# Designing a minibinder for universal stress protein UspA

The target is universal stress protein UspA from Clostridiaceae bacterium.

Target sequence: MNTYRSVLVCVTQQKSCERLIKAGAGLKRKDGTLYVIHVTKENWNFVDNHKDGKALEYLYNQAKSHGADLTILNSDKIPETIAQFAQHYEIELIIAGEGPKGSDNLFIKRLSSLLEGTETEIQIIPS

Starting binder: QREFLRELFRIVAKALQKYDNLEITIGPFDDEDGKVVLMFEIIEESEDGDKYSIIDFVIDTDEDEDADYEDLESNREKLLKFAQEFEQ

Backbone model:
């Protein structure tokens, strides 16, 4: 069973948040570091544009319960932002979920291209 | 402490809708005494790509909600000041 010293969980939807973070925690070495990142490009839309902060609080509680570092960013360049984060923190494994059919293929292809030649692995967790 | 975090995330949600150049980082941090604390940092990225910390505060671990009233008051003051500058 592969275990990783650094795991980055990419969260785009609240409904998959818990499953993805748990998967990352399970693949991380006991002494490793778990990172959770959410990148949005226009208006906060993680969970139906909740303006009262409940979606952010939920994400924070999920990350905290697993001892993860949480980063939330505004960026129009989502794959580039994640790749830069992964290189900066020397991420060994990136975990992402499947999005709506057809829409996430470009994201994963771009991210894979940006990380080509590095030791960073990408795993897609099916919904 | 829970009421503070709820107000924090409400303000952050508003800031994320109004600005497109914010980065919020939240994670455990070992302080100089070896105590693990939770650090919040809100960073603004300039048009030139430089990053500037707008606000930061440190929260004790969540197992002791009454650990330090002075830290809670300081964090509340920082949050209120940030909200005033943001919500004008």
């Amino acid at each position: 069973m592969n275990t990783y010293r650094s795991v980055l969980v990419c969260v785009t939807q609240q409904k998959s948040c818990e499953r993805l973070i748990k998967a990352g925690a399970g693949l991380k070495r006991k002494d490793g570091t778990l990172y959770v990142i959410h990148v949005t490009k226009e208006n906060w839309n993680f969970v139906d544009n909740h303006k009262d902060g409940k979606a952010l609080e939920y994400l924070y509680n999920q990350a905290k319960s697993h001892g993860a570092d949480l980063t939330i960013l505004n960026s129009d360049k989502i794959p580039e932002t994640i790749a830069q984060f992964a290189q900066h923190y020397e991420i060994e494994l990136i975990i992402a979920g499947e999005g709506p059919k057809g829409s996430d293929n470009l994201f994963i292809k771009r991210l894979s291209s940006l990380l080509e030649g590095t030791e960073t692995e990408i795993q897609i967790i099916p919904s | 402490q829970r009421e503070f975090l709820r107000e924090l995330f409400r303000i952050v949600a508003k800031a994320l809708q109004k600005y497109d150049n914010l980065e919020i980082t939240i994670g455990p941090f070992d302080d100089e005494d070896g105590k693990v604390v939770l650090m919040f940092e809100i960073i603004e990225e300039s048009e030139d790509g430089d990053k500037y910390s707008i606000i930061d505060f440190v929260i004790d671990t969540d197992e002791d909600e009454d650990a330090d009233y002075e830290d809670l008051e300081s964090n509340r003051e920082k949050l209120l000041k940030f909200a005033q500058e943001f919500e004008q």

All structures here, and all verdicts on whether a change helps or hurts binding, come from computation rather than measurement.

## The binder's first helix and nearby strands

What does Leu5Arg + Arg10Tyr + Val12Asp do to the starting binder? It is predicted to impair binding severely. In the starting design, which serves as the reference, these helix positions rest against target Tyr60, Asp52 and Leu56, respectively. Afterward, the model cannot place the binder reliably. Putting charges on two hydrophobic contacts is a plausible cause, though the three changes cannot be separated.

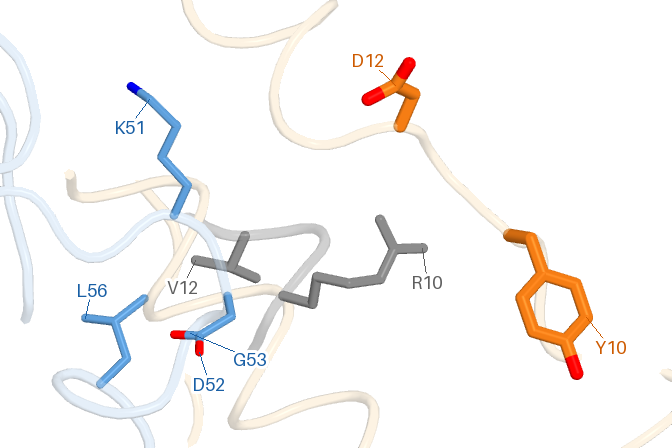
Arg10Tyr and Val12Asp, overlaid on the earlier pose near target Asp52 and Leu56, with old side chains gray, new ones orange and target residues blue. Only one of the repeated predictions is pictured each time, with dashes for its possible hydrogen bonds; the text counts only contacts that most of the models share.

How does Phe40Lys fare in the binder's second strand? The calculation disfavors it. Phe40 has no consistent contact with the target, yet with lysine the binding arrangement becomes uncertain. The aromatic ring may support the binder's own core, a job that suits a charged side chain poorly.

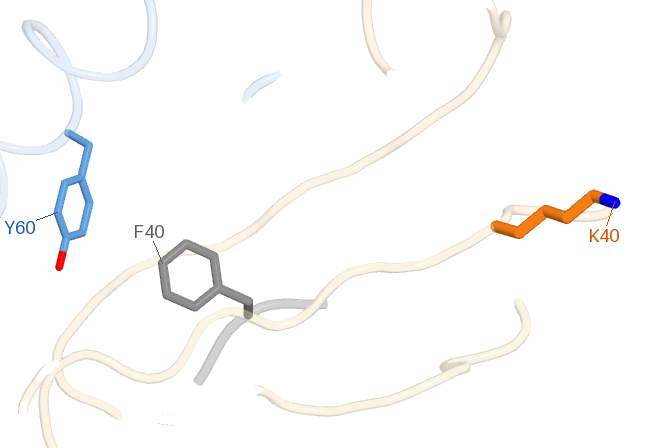
Phe40Lys, overlaid on the earlier pose near target Tyr60.

What about Leu16Met + Gln17Asp + Leu22Pro? This design is less likely to bind, by the model. Binder Leu16 and Leu22 originally form backbone hydrogen bonds with target Asn74, while Gln17 has no regular partner. No dependable complex emerges after the changes. Proline lacks a backbone NH and could disrupt the strand, but its effect is not isolated.

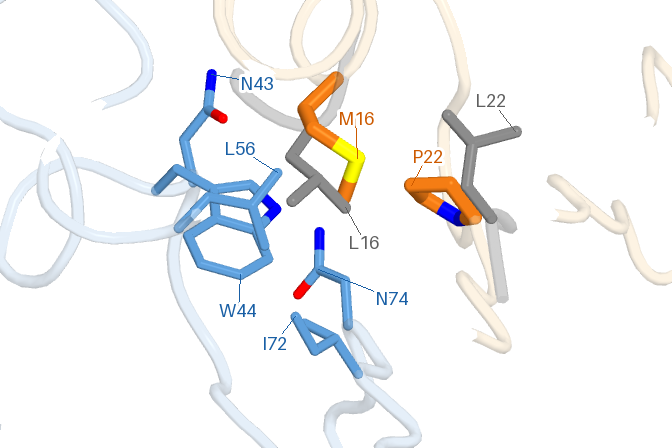
Leu16Met and Leu22Pro, with target Leu56, Ile72 and Asn74.

What happens with Arg10Ala alone? It is predicted to improve binding and becomes the reference. The arginine lies against target Asp52, whereas alanine only grazes Asp52 and Gly53. Contacts do not explain the gain, although a small, helix-friendly residue may fit here more easily than a long, flexible one.

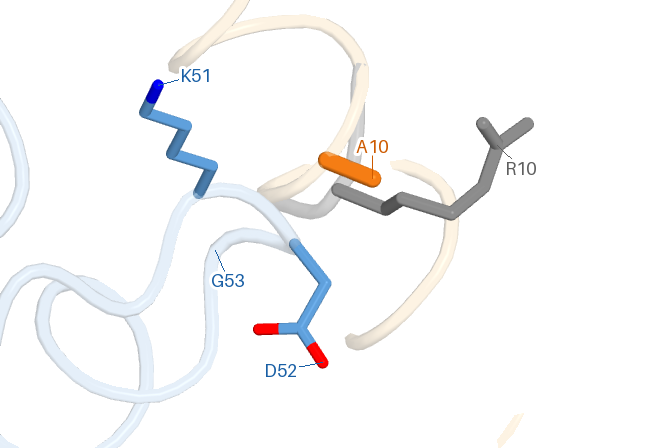
Arg10Ala beside target Lys51, Asp52 and Gly53.

## Around the strand pairing

How does the second strand respond to Leu38Val? The change is predicted to destabilize the complex greatly. Binder Leu38 reaches Tyr60 and Lys64 on the target's helix, but valine only brushes Tyr60. The design gains a salt bridge from binder Arg6 to target Glu57 and a backbone bond from binder Leu22 to target Asn74, yet these apparently cannot replace leucine's hydrophobic reach.

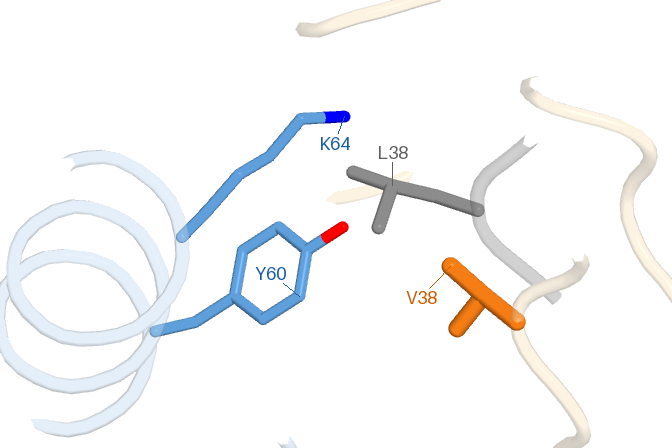
Leu38Val facing target Tyr60 and Lys64.

What comes of Gly27Ser in the first strand? It is favored by the calculation and is carried forward. Glycine makes only glancing contact with target Ala68 and Asp69, while serine hydrogen-bonds to Asp69. That bond may contribute, as may replacing a very flexible residue within a strand.

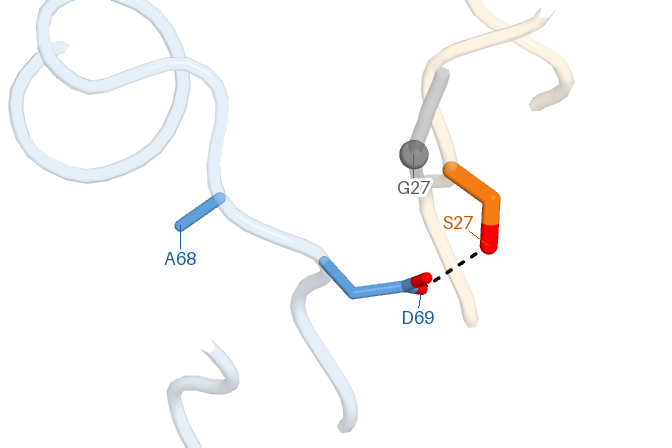
Gly27Ser next to target Ala68 and Asp69.

Does Ile24Val make a difference? It is predicted to be harmless but no better, so the reference stays. Valine keeps the backbone hydrogen bond to target Ile72 while giving up the packing against it. Elsewhere, binder Gln17 meets target His50, and binder Leu5 leaves target Tyr60. The backbone pairing seems to matter more than the extra carbon.

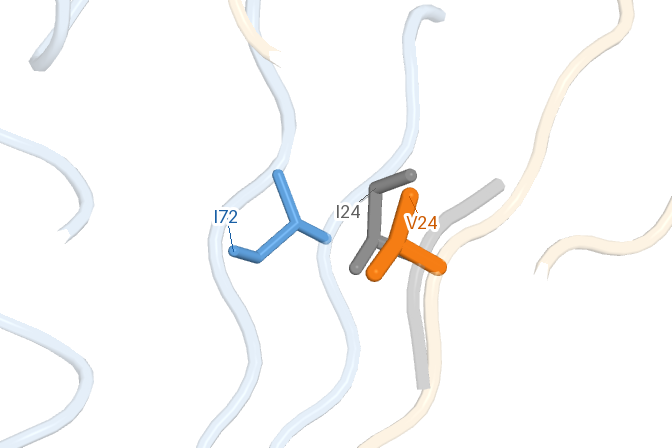
Ile24Val alongside target Ile72.

What is the effect of Gln17Lys + Ile24Val + Pro28Ala? The design is much less likely to bind, by the model. Binder position 17 shifts from target Lys51 to Trp44, and Val24 retains its backbone bond. Binder Pro28 sits against target Ala68, whereas alanine just skims Asp69. Binder Ala10 and Leu16 gain contacts, but Leu5 loses target Tyr60 and Leu38 loses target Lys64. Since Ile24Val alone is neutral, suspicion falls on the other changes or the combination.

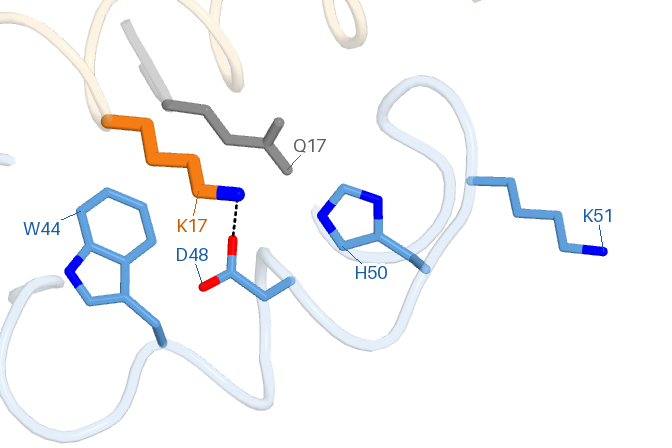
Gln17Lys among target Trp44, Asp48, His50 and Lys51.

Where does Ser27Arg leave the binder? Predicted binding is about the same, and serine is retained. Arginine leans on target Asp69 instead of hydrogen-bonding to it, and binder Ile24 stops packing against target Ile72. Serine's bond thus looks replaceable, and its advantage over glycine may come from simply having a side chain.

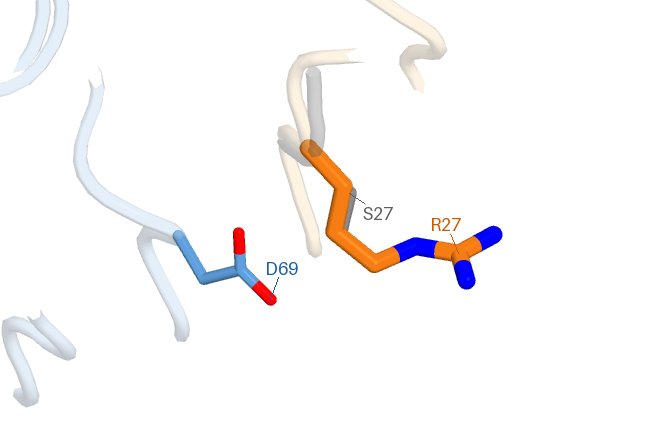
Ser27Arg beside target Asp69.

And Glu63Val, in a binder loop? The calculation is indifferent, and the change is not kept. The glutamate's salt bridge with target Lys64 disappears, and valine finds no lasting partner. Binder Thr61 now touches target Lys64, and binder Ala10 touches target Asp52. The salt bridge appears dispensable, as solvent-exposed ones often are.

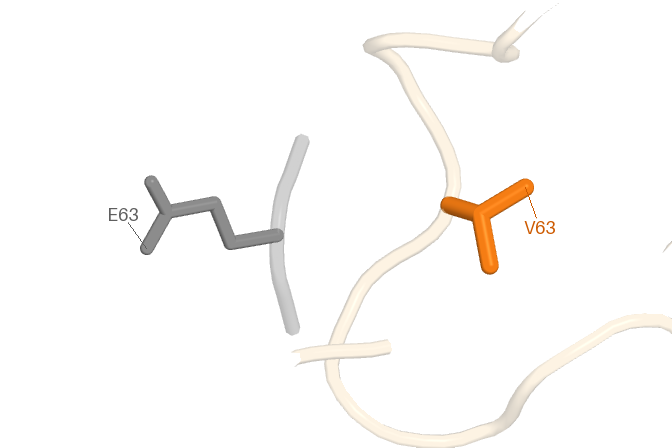
Glu63Val, with the old binder overlaid on the new pose and no target residue near enough to draw.

## The helix face and its neighbors

What follows from Leu16Glu? It is predicted to be very harmful. Binder Leu16 hydrogen-bonds to target Asn74 through its backbone, which glutamate could also do in principle, yet the model no longer settles on a pose. The side chain is therefore the likely issue, perhaps because a charge is costly in a spot suited to a hydrophobic group.

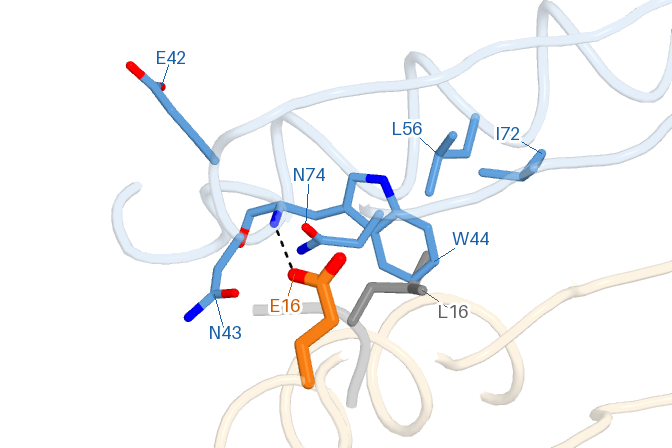
Leu16Glu, with target Trp44, Leu56, Ile72 and Asn74.

How does Phe9Met compare with the reference? It is predicted to impair binding. Methionine touches the same target residues as phenylalanine: Gly53, Leu56, Glu57 and Tyr60. Binder Leu5 and Ala10 pick up contacts, while Ile24 loses its packing on target Ile72. A broad, rigid ring probably fills this patch of helix better than a flexible chain does.

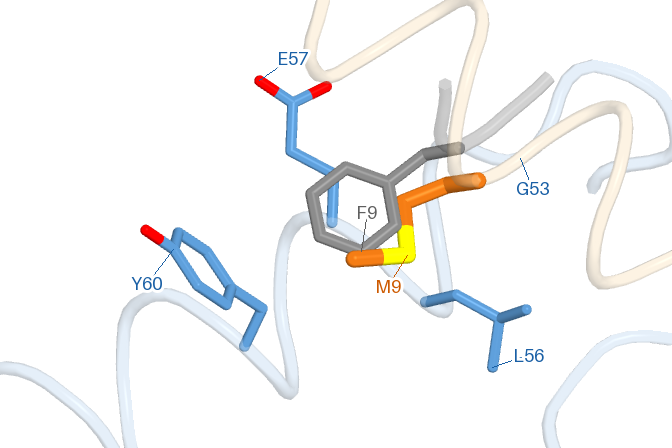
Phe9Met against target Gly53, Leu56, Glu57 and Tyr60.

What does the model make of Leu38Lys? It predicts a less stable complex. Lysine abandons leucine's contacts with target Tyr60 and Lys64 and only grazes Ala68. Binder Leu5 also loses target Tyr60, although binder Leu22 gains a backbone bond to target Asn74. Taken with the valine result, this suggests that the site needs both length and hydrophobic character.

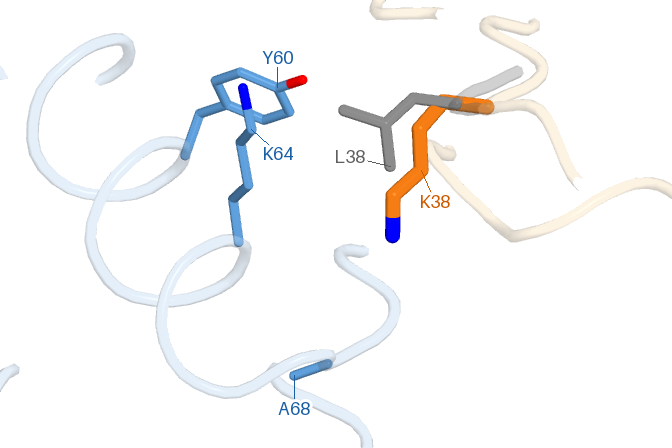
Leu38Lys near target Tyr60, Lys64 and Ala68.

Does Asp20Ser matter, in the loop after the helix? It is predicted to leave binding essentially unchanged and is not adopted. Both side chains lie at the fringe of target Asn74, so the negative charge seems to contribute little.

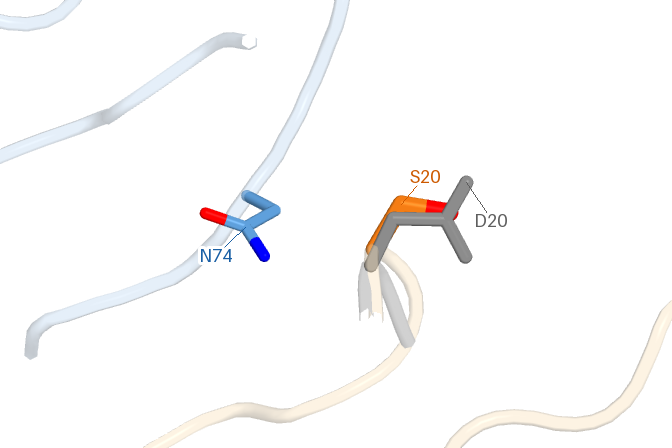
Asp20Ser near target Asn74.

What results from Arg6Ser + Gln17Lys + Ile24Val? The combination is predicted to stabilize the complex and becomes the reference. Binder position 6 trades a faint contact with target Glu57 for a hydrogen bond to Lys54. Position 17 leaves target Lys51, forming a hydrogen bond with Asn49 and a salt bridge with Asp52. Val24 keeps its backbone bond, and binder Ala13, Lys14 and Leu16 settle against target Asp52, Asn49 and Ile72, respectively.

The new polar contacts make chemical sense, but no single change can take the credit. Gln17Lys + Ile24Val is strongly disfavored when accompanied by Pro28Ala instead, so context matters.

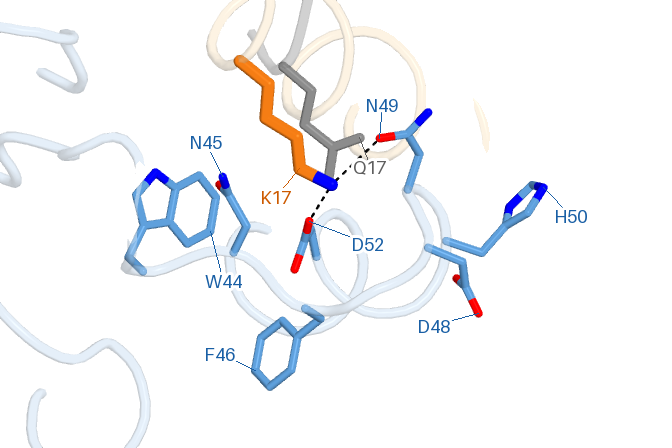
Gln17Lys with target Trp44, Asn49, His50 and Asp52.

## Loops and the strand edge

What does Glu87Ala do at the binder's C-terminal end? It is predicted to be helpful and joins the reference. Neither residue has a persistent contact with the target, so the interface offers no explanation. An effect on the binder's own fold or overall charge is possible.

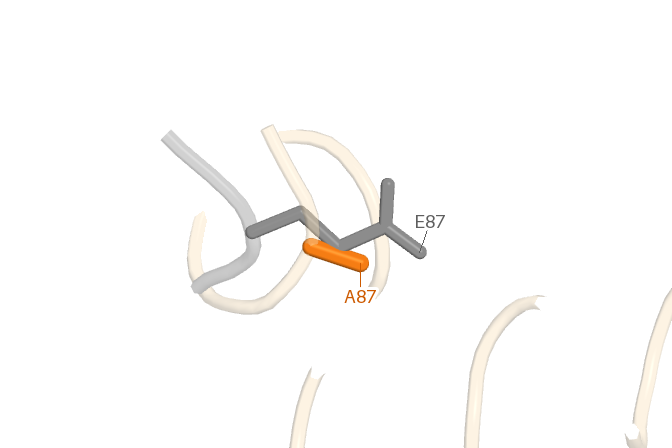
Glu87Ala, with no target residue close enough to show.

How is Ile26Val received? The model rates it about level with the reference, which keeps isoleucine. Valine preserves the packing against target Tyr60 and Leu70 and the backbone bond to Leu70. Binder Glu63 gains a salt bridge to target Lys64, while binder Leu16 slips off target Ile72. Either branched, strand-friendly residue seems adequate.

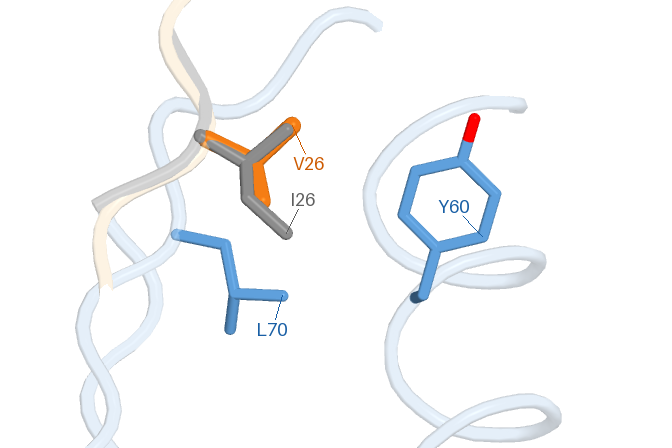
Ile26Val with target Tyr60 and Leu70.

What about Tyr19Ile? It is strongly disfavored by the calculation. Binder Tyr19 only brushes target Asn74, isoleucine has no regular contact, and binder Lys17 gains a hydrogen bond to the backbone of target Asn45. These small shifts do not account for so large a drop. Tyrosine may help shape the turn from helix to strand.

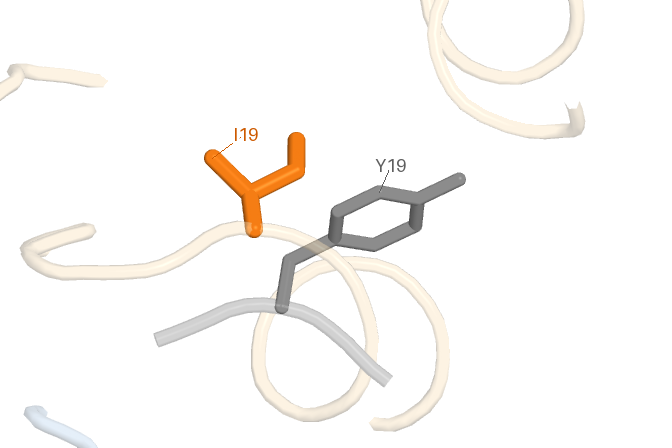
Tyr19Ile, with no target residue within drawing range.

How does Thr25Val + Leu38Val + Asp62Gly turn out? It is predicted to impair binding. Binder position 25 still only skims target Leu70 and Thr71, and position 62 stays clear of the target. Val38 again loses target Lys64 and most of its contact with Tyr60. Binder Pro28 gains target Gly67, but Leu16 loses target Ile72 and Ser27 loses its bond to target Asp69. Leu38Val is the likeliest cause, given its predicted harm on its own.

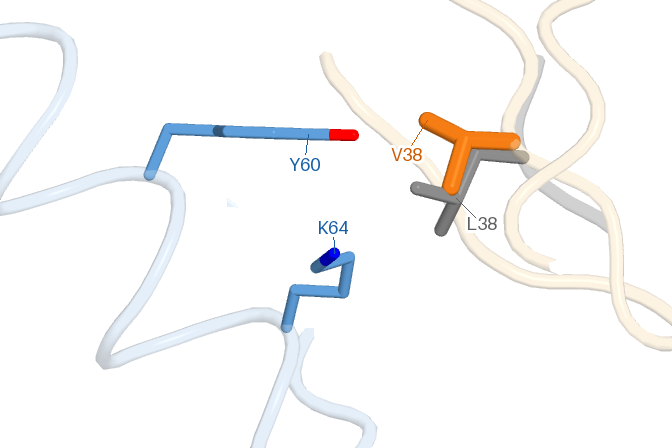
Leu38Val beside target Tyr60 and Lys64.

## The interface as a whole

The best design carries Arg6Ser + Arg10Ala + Gln17Lys + Ile24Val + Gly27Ser + Glu87Ala. It is predicted to bind far better than the starting binder, and its interface is modelled with confidence.

Final binder: QREFLSELFAIVAKALKKYDNLEVTISPFDDEDGKVVLMFEIIEESEDGDKYSIIDFVIDTDEDEDADYEDLESNREKLLKFAQEFAQ

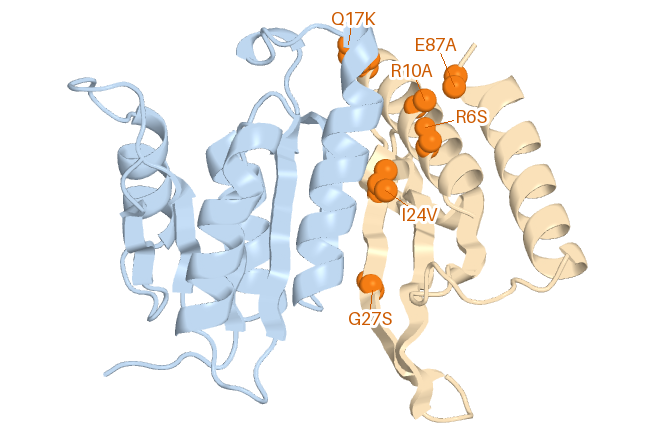
The whole final complex, with the target pale blue, the binder pale orange and side chains that differ from the start as orange spheres.

What does this target want from a binder? The predictions favor hydrophobic cover for the target helix around Leu56 and Tyr60, supplied by binder Leu5, Phe9, Ile26 and Leu38. An aromatic ring is preferred at position 9, and leucine at position 38. They also favor a strand paired with the target's, with binder positions 24 and 26 bonding to the backbones of target Ile72 and Leu70. Isoleucine or valine serves at either position. Binder Leu16 adds packing on target Ile72 and a backbone bond to Asn74.

Around that core, the calculations favor alanine at binder position 10 and serine or arginine at 27, facing target Asp69. Lys17 can engage target Asn49 and Asp52, though it is favored only in combination with Ser6 and Val24. Binder positions 20 and 63 tolerate losing their charge, and alanine is preferred at 87.

The predictions argue against charges at binder positions 16, 38 and 40, and against shortening Leu38. More tentatively, they discourage charges at 5 and 12, proline at 22 and removing Pro28. They also favor keeping binder Tyr19 and Phe40, which seem to matter despite making little contact with the target.